The target is an ADF-H domain-containing protein from Saccharomycetales.

Target sequence: MSNALYSFSEETLQKLRKFRFGSARSDDVQALIYQIDKTTYEIKLDESAESPITSIEELVEELPDNSPRYVVLSYPITLKDGRKSSPLVLVYWLPPTSTQSLRMLYAAALELIREKAGVSKLIEIDDEEDFEDIEEKVL

Starting nanobody, numbered sequentially along the chain: DVQLVESGGGLVQPGGSLRLSCAASESISNFFTMAWYRQGPGEQRELVAVILSSGTTIYADSVKGRFTISRDNAKNMVYLLMSNLRPEDTAVYYCNRLPNGPWGQGTQVTVSS

Predicted starting complex, target first:
């Protein structure tokens, strides 16, 4: 696949920018779920997910069990020394029951959405139970 | 920009094996996603194998079980070990850093009796 194949709308790019800045001012978990339109190769918000997502439990309920997704996640934590932090991370949801064609489709655009979301940390998750350790993973 | 140079291609009989190499001009330790593509005669390039910095590998259905992608960050190398080769694997093979890496000249693999 060519790198020119994938696209983002300006609306999507604006939402990612607003999310990055807005998440720094929230005491709550915030998440956005993104998918690739298989026909147009547009990377866009997953319209089937209730938005905004404000807890890990809500996030897990919205992730499909047989298709990859990208999750832009803000996870407020209190560090052991008492400082507060709101790490912004990209969660790459890659369930093993996904077809290889879907896994390839999402792998090819992974660095692109990480760049556009403005996040450096990537967390690969392939099982809902791996979210139980998310606090350790975001640090 | 990184430069990627592919090598190791050649003529091989069906059922044979080849190991392709990709040498990078700079450190690949910071490259999250490295991949191999191939392009057959008159066809568009297709993605065949991906390796993430975590070590996770993903393969196209047409090569899964026969091809193995690996990376050696210390040597700035990416490899594709191809086994049980078939005539339909005949193509020019390219490595790339996804999504924005430049294309090199590639290395020709020809599978023919």
């Amino acid at each position: 696949m060519s790198n020119a194949l994938y696209s983002f709308s300006e609306e999507t790019l604006q939402k990612l920018r607003k999310f990055r800045f807005g998440s720094a001012r929230s005491d709550d978990v915030q998440a956005l779920i993104y998918q690739i339109d298989k026909t147009t190769y547009e990377i866009k918000l997953d319209e089937s997910a209730e938005s905004p997502i404000t807890s890990i439990e809500e996030l897990v309920e919205e992730l499909p069990d047989n298709s990859p997704r990208y999750v832009v996640l803000s996870y407020p934590i209190t560090l052991k020394d008492g400082r507060k932090s709101s790490p912004l991370v990209l969660v790459y949801w890659l369930p093993p029951t996904s077809t290889q064609s879907l896994r390839m489709l999402y792998a090819a655009a992974l660095e692109l959405i990480r760049e556009k979301a403005g996040v450096s940390k990537l967390i690969e998750i392939d099982d809902e139970e791996d979210f139980e350790d998310i606090e350790e993973k975001v640090l | 920009d990184v430069q990627l140079v592919e090598s190791g291609g050649g003529l091989v009989q069906p059922g044979g094996s080849l190991r392709l190499s990709c040498a990078a001009s700079e450190s690949i330790s910071n490259f999250f996603t490295m991949a191999w593509y191939r392009q057959g005669p008159g066809e568009q390039r297709e993605l065949v194998a991906v390796i993430l910095s975590s070590g996770t590998t993903i393969y196209a259905d047409s090569v899964k079980g026969r091809f193995t992608i690996s990376r050696d960050n210390a040597k700035n190398m990416v490899y594709l070990l191809m086994s049980n080769l078939r005539p339909e694997d005949t193509a020019v093979y390219y490595c790339n850093r996804l999504p924005n890496g430049p294309w090199g000249q590639g290395t020709q693999v020809t599978v023919s009796s």

All structures and binding effects described here are computed, not measured.

## Design 1: F32R/L52R/T56S

Q: Binder Phe32 in CDR1 packs against target Glu111 and Leu122. In CDR2, Leu52 touches target Tyr92, Leu110 and Glu124, and Thr56 hydrogen-bonds to Glu124. What does F32R/L52R/T56S do?

A: It is predicted to destabilize the complex severely, and no reliable binding pose emerges. Two charges on partly hydrophobic surfaces may be the cause, but the substitutions cannot be separated.

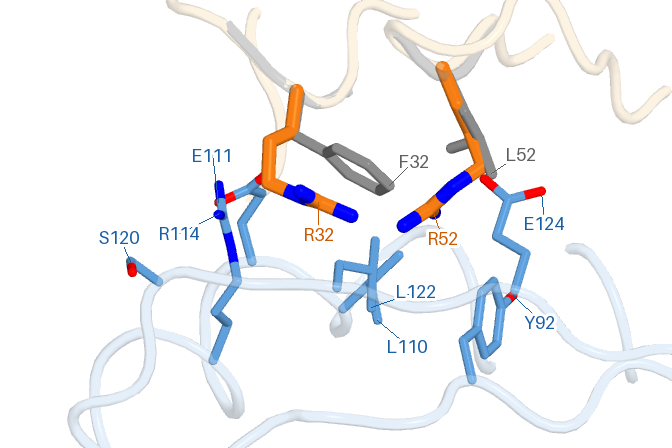
L52R and F32R laid onto the earlier pose near target Tyr92, Glu111, Leu122 and Glu124, with old side chains gray, new ones orange and target residues blue. Dashes in these pictures mark polar contacts in a single prediction; only those that persist from model to model count as bonds in the text.

## Design 2: L98S

Q: Binder Leu98 in CDR3 rests on target Ala108. How does the smaller, polar L98S fare?

A: It brings a predicted gain and becomes the working design. Ser98 only grazes target Leu112, but the pose shifts. Binder Phe32 now reaches target Leu90 and Ser120 and forms a backbone hydrogen bond to Glu111, while binder Lys64 and Pro99 lose some contacts. Removing bulk probably lets the nanobody settle differently.

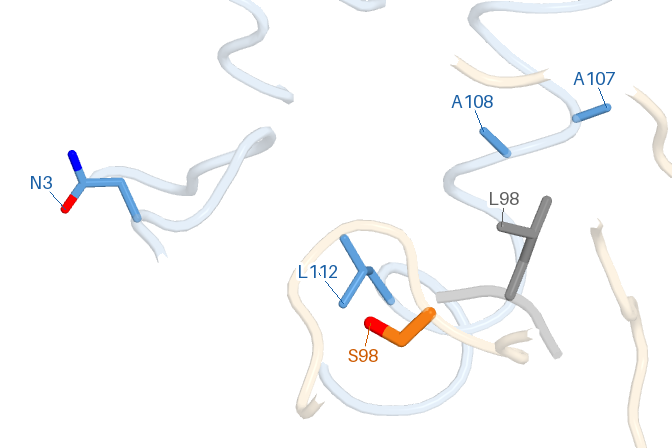
L98S with target Ala107, Ala108 and Leu112.

## Design 3: P99I

Q: Binder Pro99 in CDR3 touches target Tyr6, Ala108, Ala109 and Leu112. What follows from P99I?

A: Predicted binding is about the same, and proline stays. Ile99 keeps only the Tyr6 contact, and binder Asn100 loses its hydrogen bond to that residue's backbone. The contacts do not explain why this costs so little.

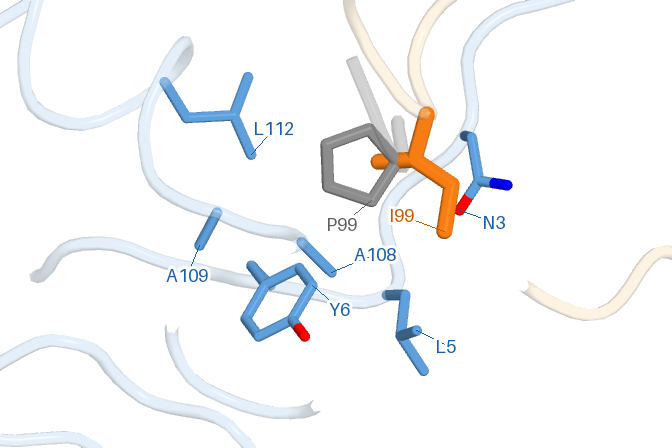
P99I with target Tyr6, Ala108, Ala109 and Leu112.

## Design 4: F32D

Q: Binder Phe32 now lies against target Leu90, Arg114 and the stretch from Val119 to Leu122. What happens when F32D puts an acid there?

A: The variant is less likely to bind, by the model, and is dropped. Asp32 forms a salt bridge with target Arg114, but sits near the like-charged Glu111 and gives up much of the ring's packing. The ion pair apparently cannot replace that hydrophobic contact.

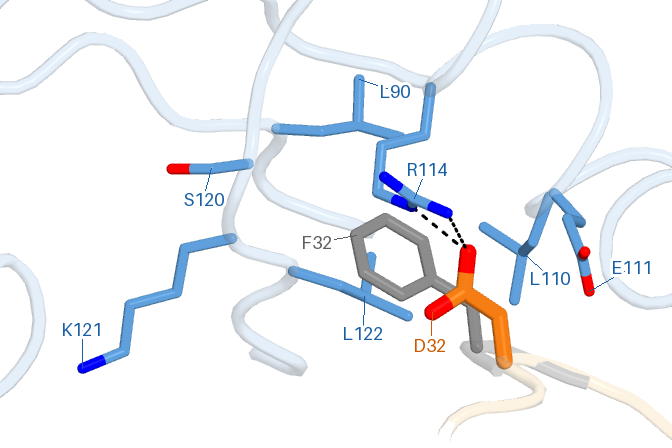
F32D with target Leu90, Glu111, Arg114 and Leu122.

## Design 5: S54N/R97N/P99M

Q: Binder Ser54 in CDR2 hydrogen-bonds to target Glu124, Arg97 in CDR3 forms a salt bridge with target Glu111, and Pro99 packs on target Tyr6 and the nearby helix. What comes of S54N/R97N/P99M?

A: A large predicted loss rules it out. Asn54 keeps the hydrogen bond, but Asn97 hardly reaches Glu111, and Met99 touches only target Tyr6 and Ala108. The missing salt bridge is a plausible contributor, though it is not tested alone.

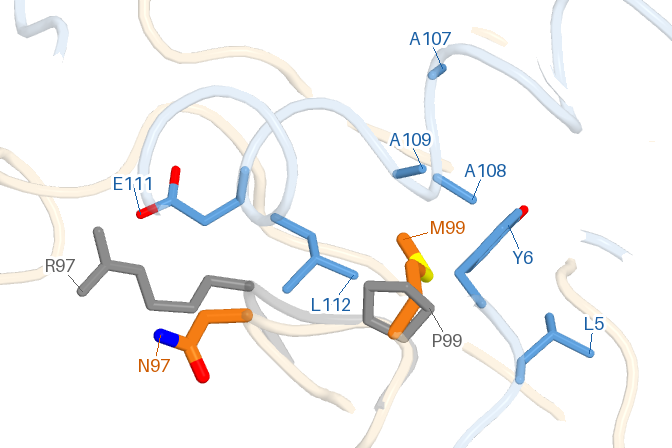
P99M and R97N with target Tyr6, Ala108 and Glu111.

## Design 6: I58L

Q: Binder Ile58 in CDR2 packs against target Arg103 and Met104. Does moving its branch point with I58L matter?

A: The substitution is predicted to stabilize the complex and joins the working design. Leu58 touches the same two residues, so the contacts offer no explanation. Its shape may simply fit this helix more comfortably.

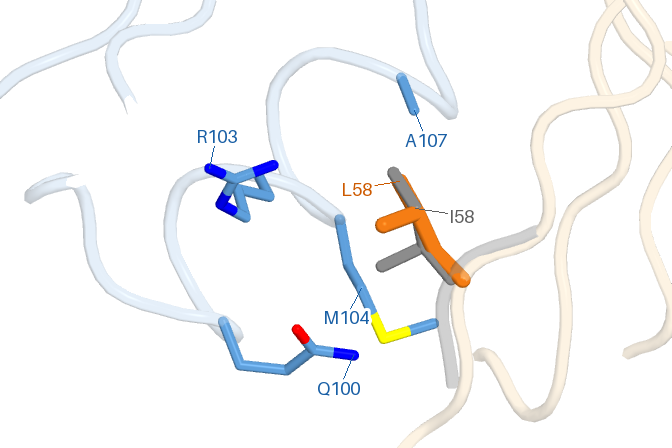
I58L with target Arg103 and Met104.

## Design 7: F31Y

Q: Binder Phe31 in CDR1 only brushes target Glu111 and Arg114. What does the added hydroxyl of F31Y do?

A: The prediction hardly moves, so phenylalanine remains. Tyr31 just grazes Glu111, which suggests that this position is too peripheral for the hydroxyl to matter.

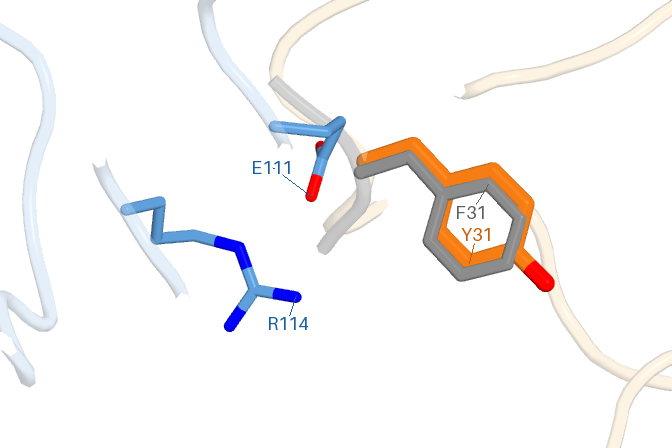
F31Y with target Glu111 and Arg114.

## Design 8: S53I

Q: Binder Ser53 in CDR2 makes slight contact with target Leu122. How does the hydrophobic S53I compare?

A: It is about as likely to bind, by the model, and is not adopted here. Ile53 packs on Leu122, while binder Phe32 loses contact with target Leu110 and binder Thr33 trades a hydrogen bond to target Glu111 for one to Ala107. These changes may cancel out.

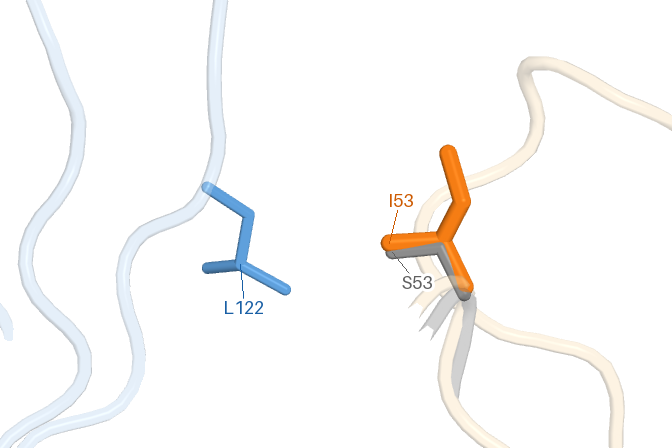
S53I with target Leu122.

## Design 9: N100P

Q: Binder Asn100 in CDR3 packs on target Ala4 and Tyr6 and hydrogen-bonds to the backbone of Leu5 and Tyr6. What is the effect of N100P?

A: It is predicted to destabilize the complex strongly and is set aside. Pro100 touches only target Asn3, and binder Phe32 loses target Leu90 and Val119. Proline cannot donate hydrogen bonds and restricts the loop, which probably loosens the hold on the target's N-terminal segment.

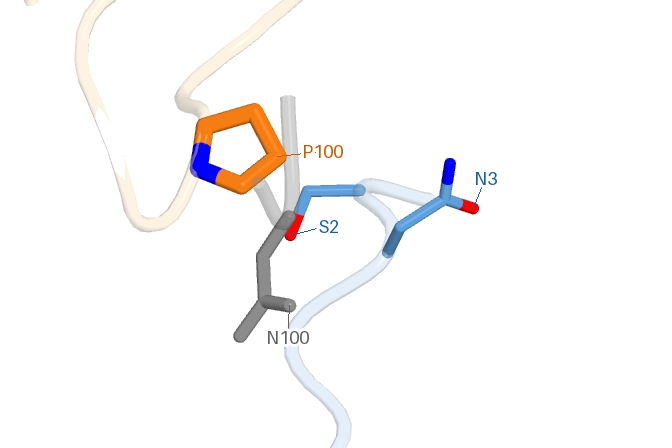
N100P, with the old binder laid onto the new pose, near target Ser2 and Asn3.

## Design 10: N30R/S54T/S98M

Q: Binder Asn30 in CDR1 makes a backbone hydrogen bond to target Arg114, Ser54 bonds to target Glu124, and Ser98 skims target Leu112. Where does N30R/S54T/S98M lead?

A: The model finds it far less likely to bind, and the working design stands. Arg30 has no lasting contact, Thr54 keeps the Glu124 bond, and binder Arg97 loses its salt bridge to target Glu111. Met98 packs on target Ala108 as leucine once did, so renewed bulk is one suspect among the three changes.

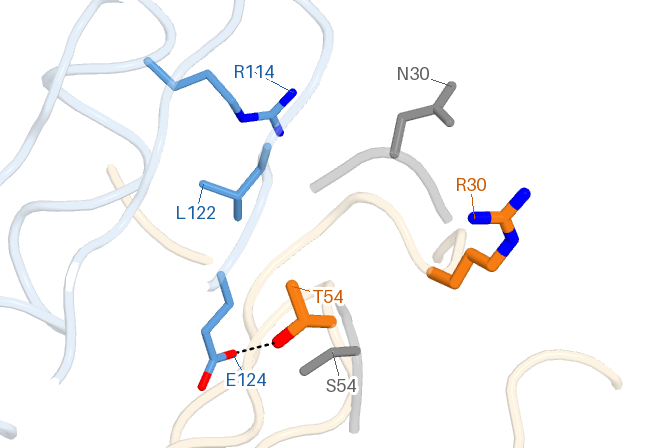
S54T and N30R with target Arg114, Leu122 and Glu124.

## Design 11: F31W/T33F/S53T

Q: Binder Thr33 in CDR1 packs on target Leu110 and Glu111 and makes a backbone hydrogen bond to the latter, while Phe31 and Ser53 touch the target only lightly. What does F31W/T33F/S53T change?

A: There is no clear predicted gain or loss, and none of the three is kept. Phe33 packs on target Ala107 and Ala108 instead, Trp31 stays marginal, and Thr53 makes no steady contact. The set seems to exchange one group of contacts for another.

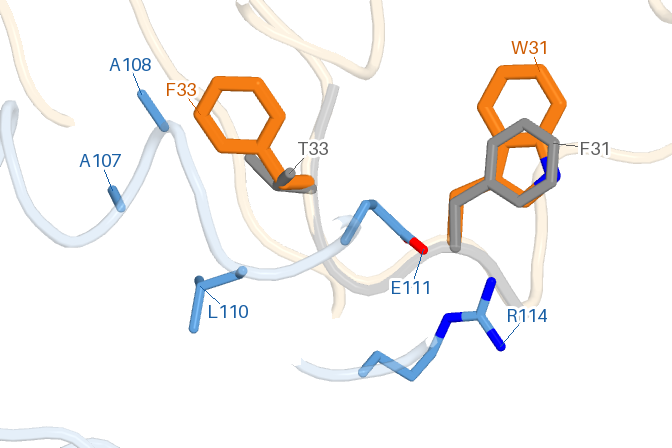
T33F and F31W with target Ala107, Ala108, Leu110 and Glu111.

## Design 12: L58F

Q: Binder Leu58 sits against target Arg103 and Met104. What does an aromatic ring do there in L58F?

A: Predicted stability is essentially unchanged, so leucine stays. Phe58 keeps both contacts and also reaches target Leu94, Gln100 and Ala107. The site evidently has room for a ring, but touching more residues need not improve the fit.

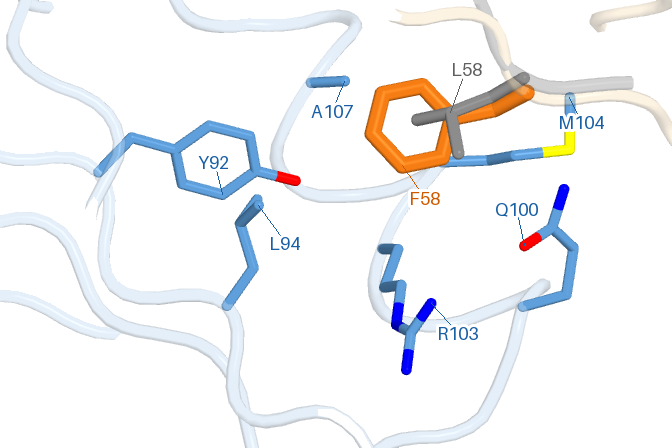
L58F with target Leu94, Gln100, Arg103, Met104 and Ala107.

## Design 13: P99L

Q: Binder Pro99 still spans target Tyr6, Ala108, Ala109 and Leu112. How does P99L turn out?

A: The result is a large predicted loss, and proline is retained. Leu99 touches only target Leu5 and Tyr6, and binder Asn100 loses its bond to the Tyr6 backbone. Isoleucine gave up the same contacts at little cost in an earlier working design, so the contacts do not explain the difference.

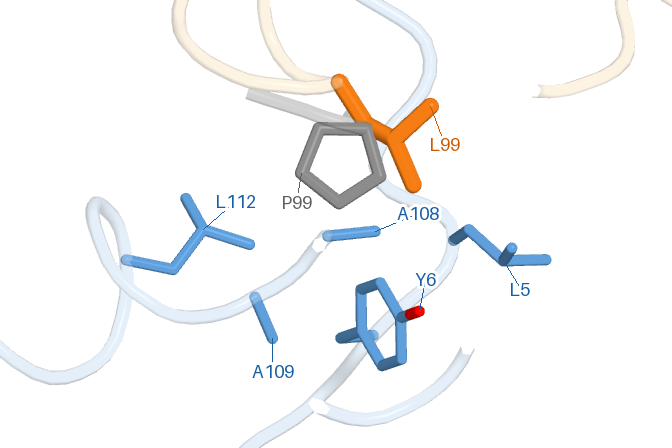
P99L with target Leu5, Tyr6, Ala108 and Leu112.

## Design 14: T33R/S53I/T56S

Q: Binder Thr33 lies on target Leu110 and Glu111, Ser53 skims target Leu122, and Thr56 hydrogen-bonds to target Glu124. What does T33R/S53I/T56S give?

A: This set is predicted to stabilize the complex, and all three enter the working design. Arg33 hydrogen-bonds to the backbone of target Ala108 and packs on Ala108 and Leu110. Ile53 packs on Leu122, and Ser56 keeps the Glu124 bond. S53I alone was neutral, so the benefit probably involves one of the other substitutions or the combination.

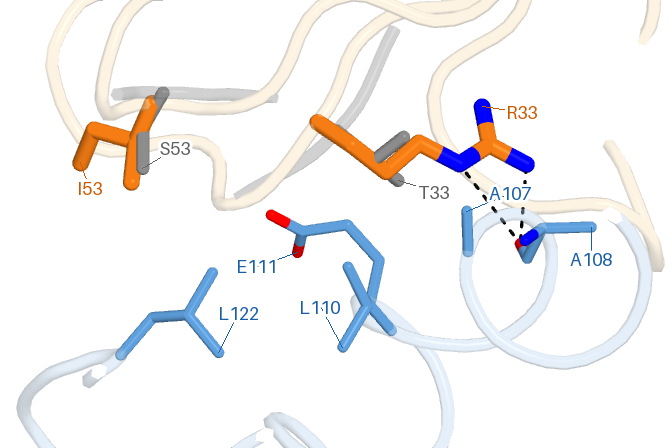
T33R and S53I with target Ala108, Leu110, Glu111 and Leu122.

## Design 15: F32Y

Q: Binder Phe32 packs against target Leu90, Arg114, Val119, Lys121 and Leu122. What happens when F32Y adds a hydroxyl?

A: The model makes binding less likely, and phenylalanine stays. Tyr32 hydrogen-bonds to the backbone of target Ser120 and Leu122 but no longer packs on Leu90, Val119 or Lys121. Binder Arg33 and Ile53 each lose a contact too. As with aspartate, new polar interactions seem a poor trade for hydrophobic packing here.

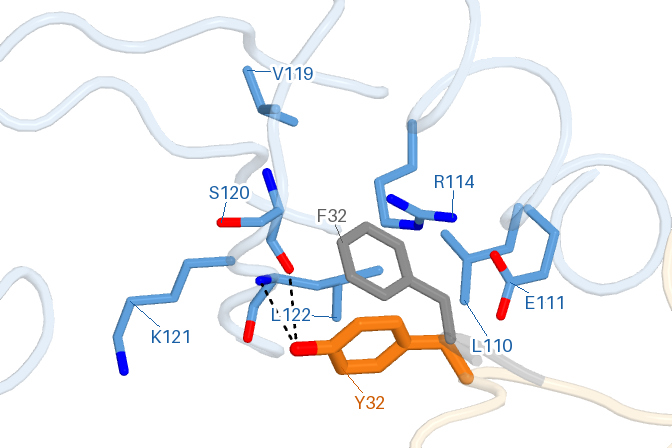
F32Y with target Val119, Ser120, Lys121 and Leu122.

## Design 16: F31Y/V50L/N100H

Q: Binder Phe31 grazes target Glu111, and Val50 in CDR2 touches target Ala107. Binder Asn100 packs on target Ala4 and Leu112 and bonds to the backbone of Leu5 and Tyr6. What results from F31Y/V50L/N100H?

A: Predicted binding stays level, and the set is not carried forward. Tyr31 remains peripheral, while Leu50 adds contacts with target Met104 and Ala108. His100 keeps the Tyr6 hydrogen bond but not the one to Leu5. Unlike proline, histidine can donate a hydrogen bond, which may be why it is tolerated in this set.

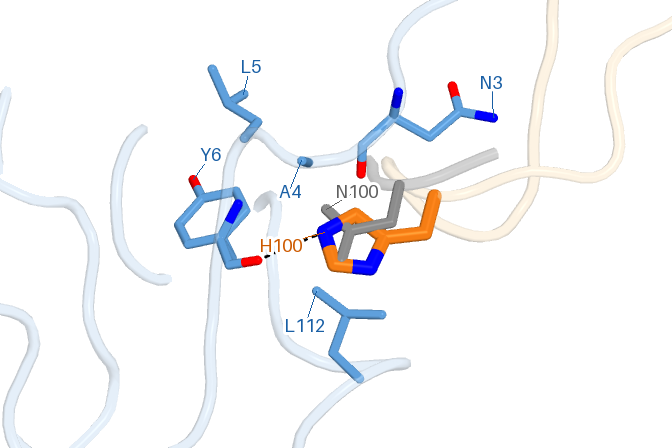
N100H with target Ala4, Leu5, Tyr6 and Leu112.

## What this target wants from a binder

The best design overall is Design 14, carrying T33R/S53I/T56S/I58L/L98S. It has a confidently modelled interface and a large predicted gain over the starting nanobody.

Final sequence: DVQLVESGGGLVQPGGSLRLSCAASESISNFFRMAWYRQGPGEQRELVAVILISGSTLYADSVKGRFTISRDNAKNMVYLLMSNLRPEDTAVYYCNRSPNGPWGQGTQVTVSS

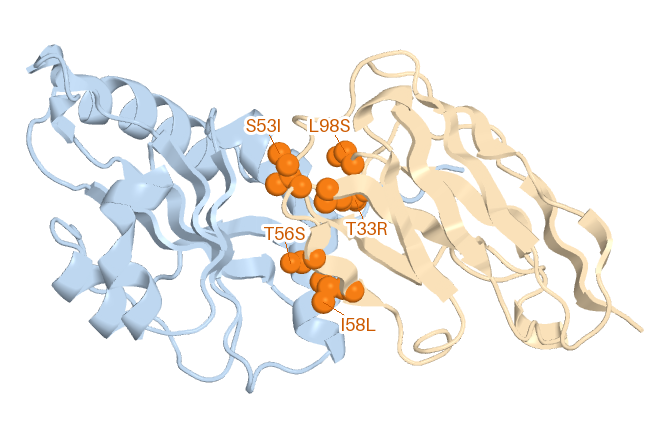
The whole final complex, with the target pale blue, the binder pale orange and the side chains that differ from the start as orange spheres.

In CDR1, the predictions favor phenylalanine at binder position 32, against target Leu90, Val119 and Leu122. Arg33, which reaches the backbone of target Ala108, is favored as part of a set.

In CDR2, the preferred design places hydrophobic Leu52 on target Tyr92 and Ile53 on Leu122, with small hydrogen-bonding residues at 54 and 56 facing Glu124. At binder position 58, leucine suits target Arg103 and Met104, and phenylalanine does about as well.

In CDR3, the predictions favor a small residue at 98, proline at 99 (isoleucine is tolerated) and a hydrogen-bond donor at 100 for the backbone of target Leu5 and Tyr6. Binder Arg97 pairs with target Glu111, and both designs that lose this salt bridge fare much worse, although each carries several substitutions.

The predictions argue against aspartate or tyrosine at binder position 32, leucine at 98 or 99, proline at 100, and probably arginines at 32 and 52 together. Swapping aromatic rings at position 31 offers no predicted benefit.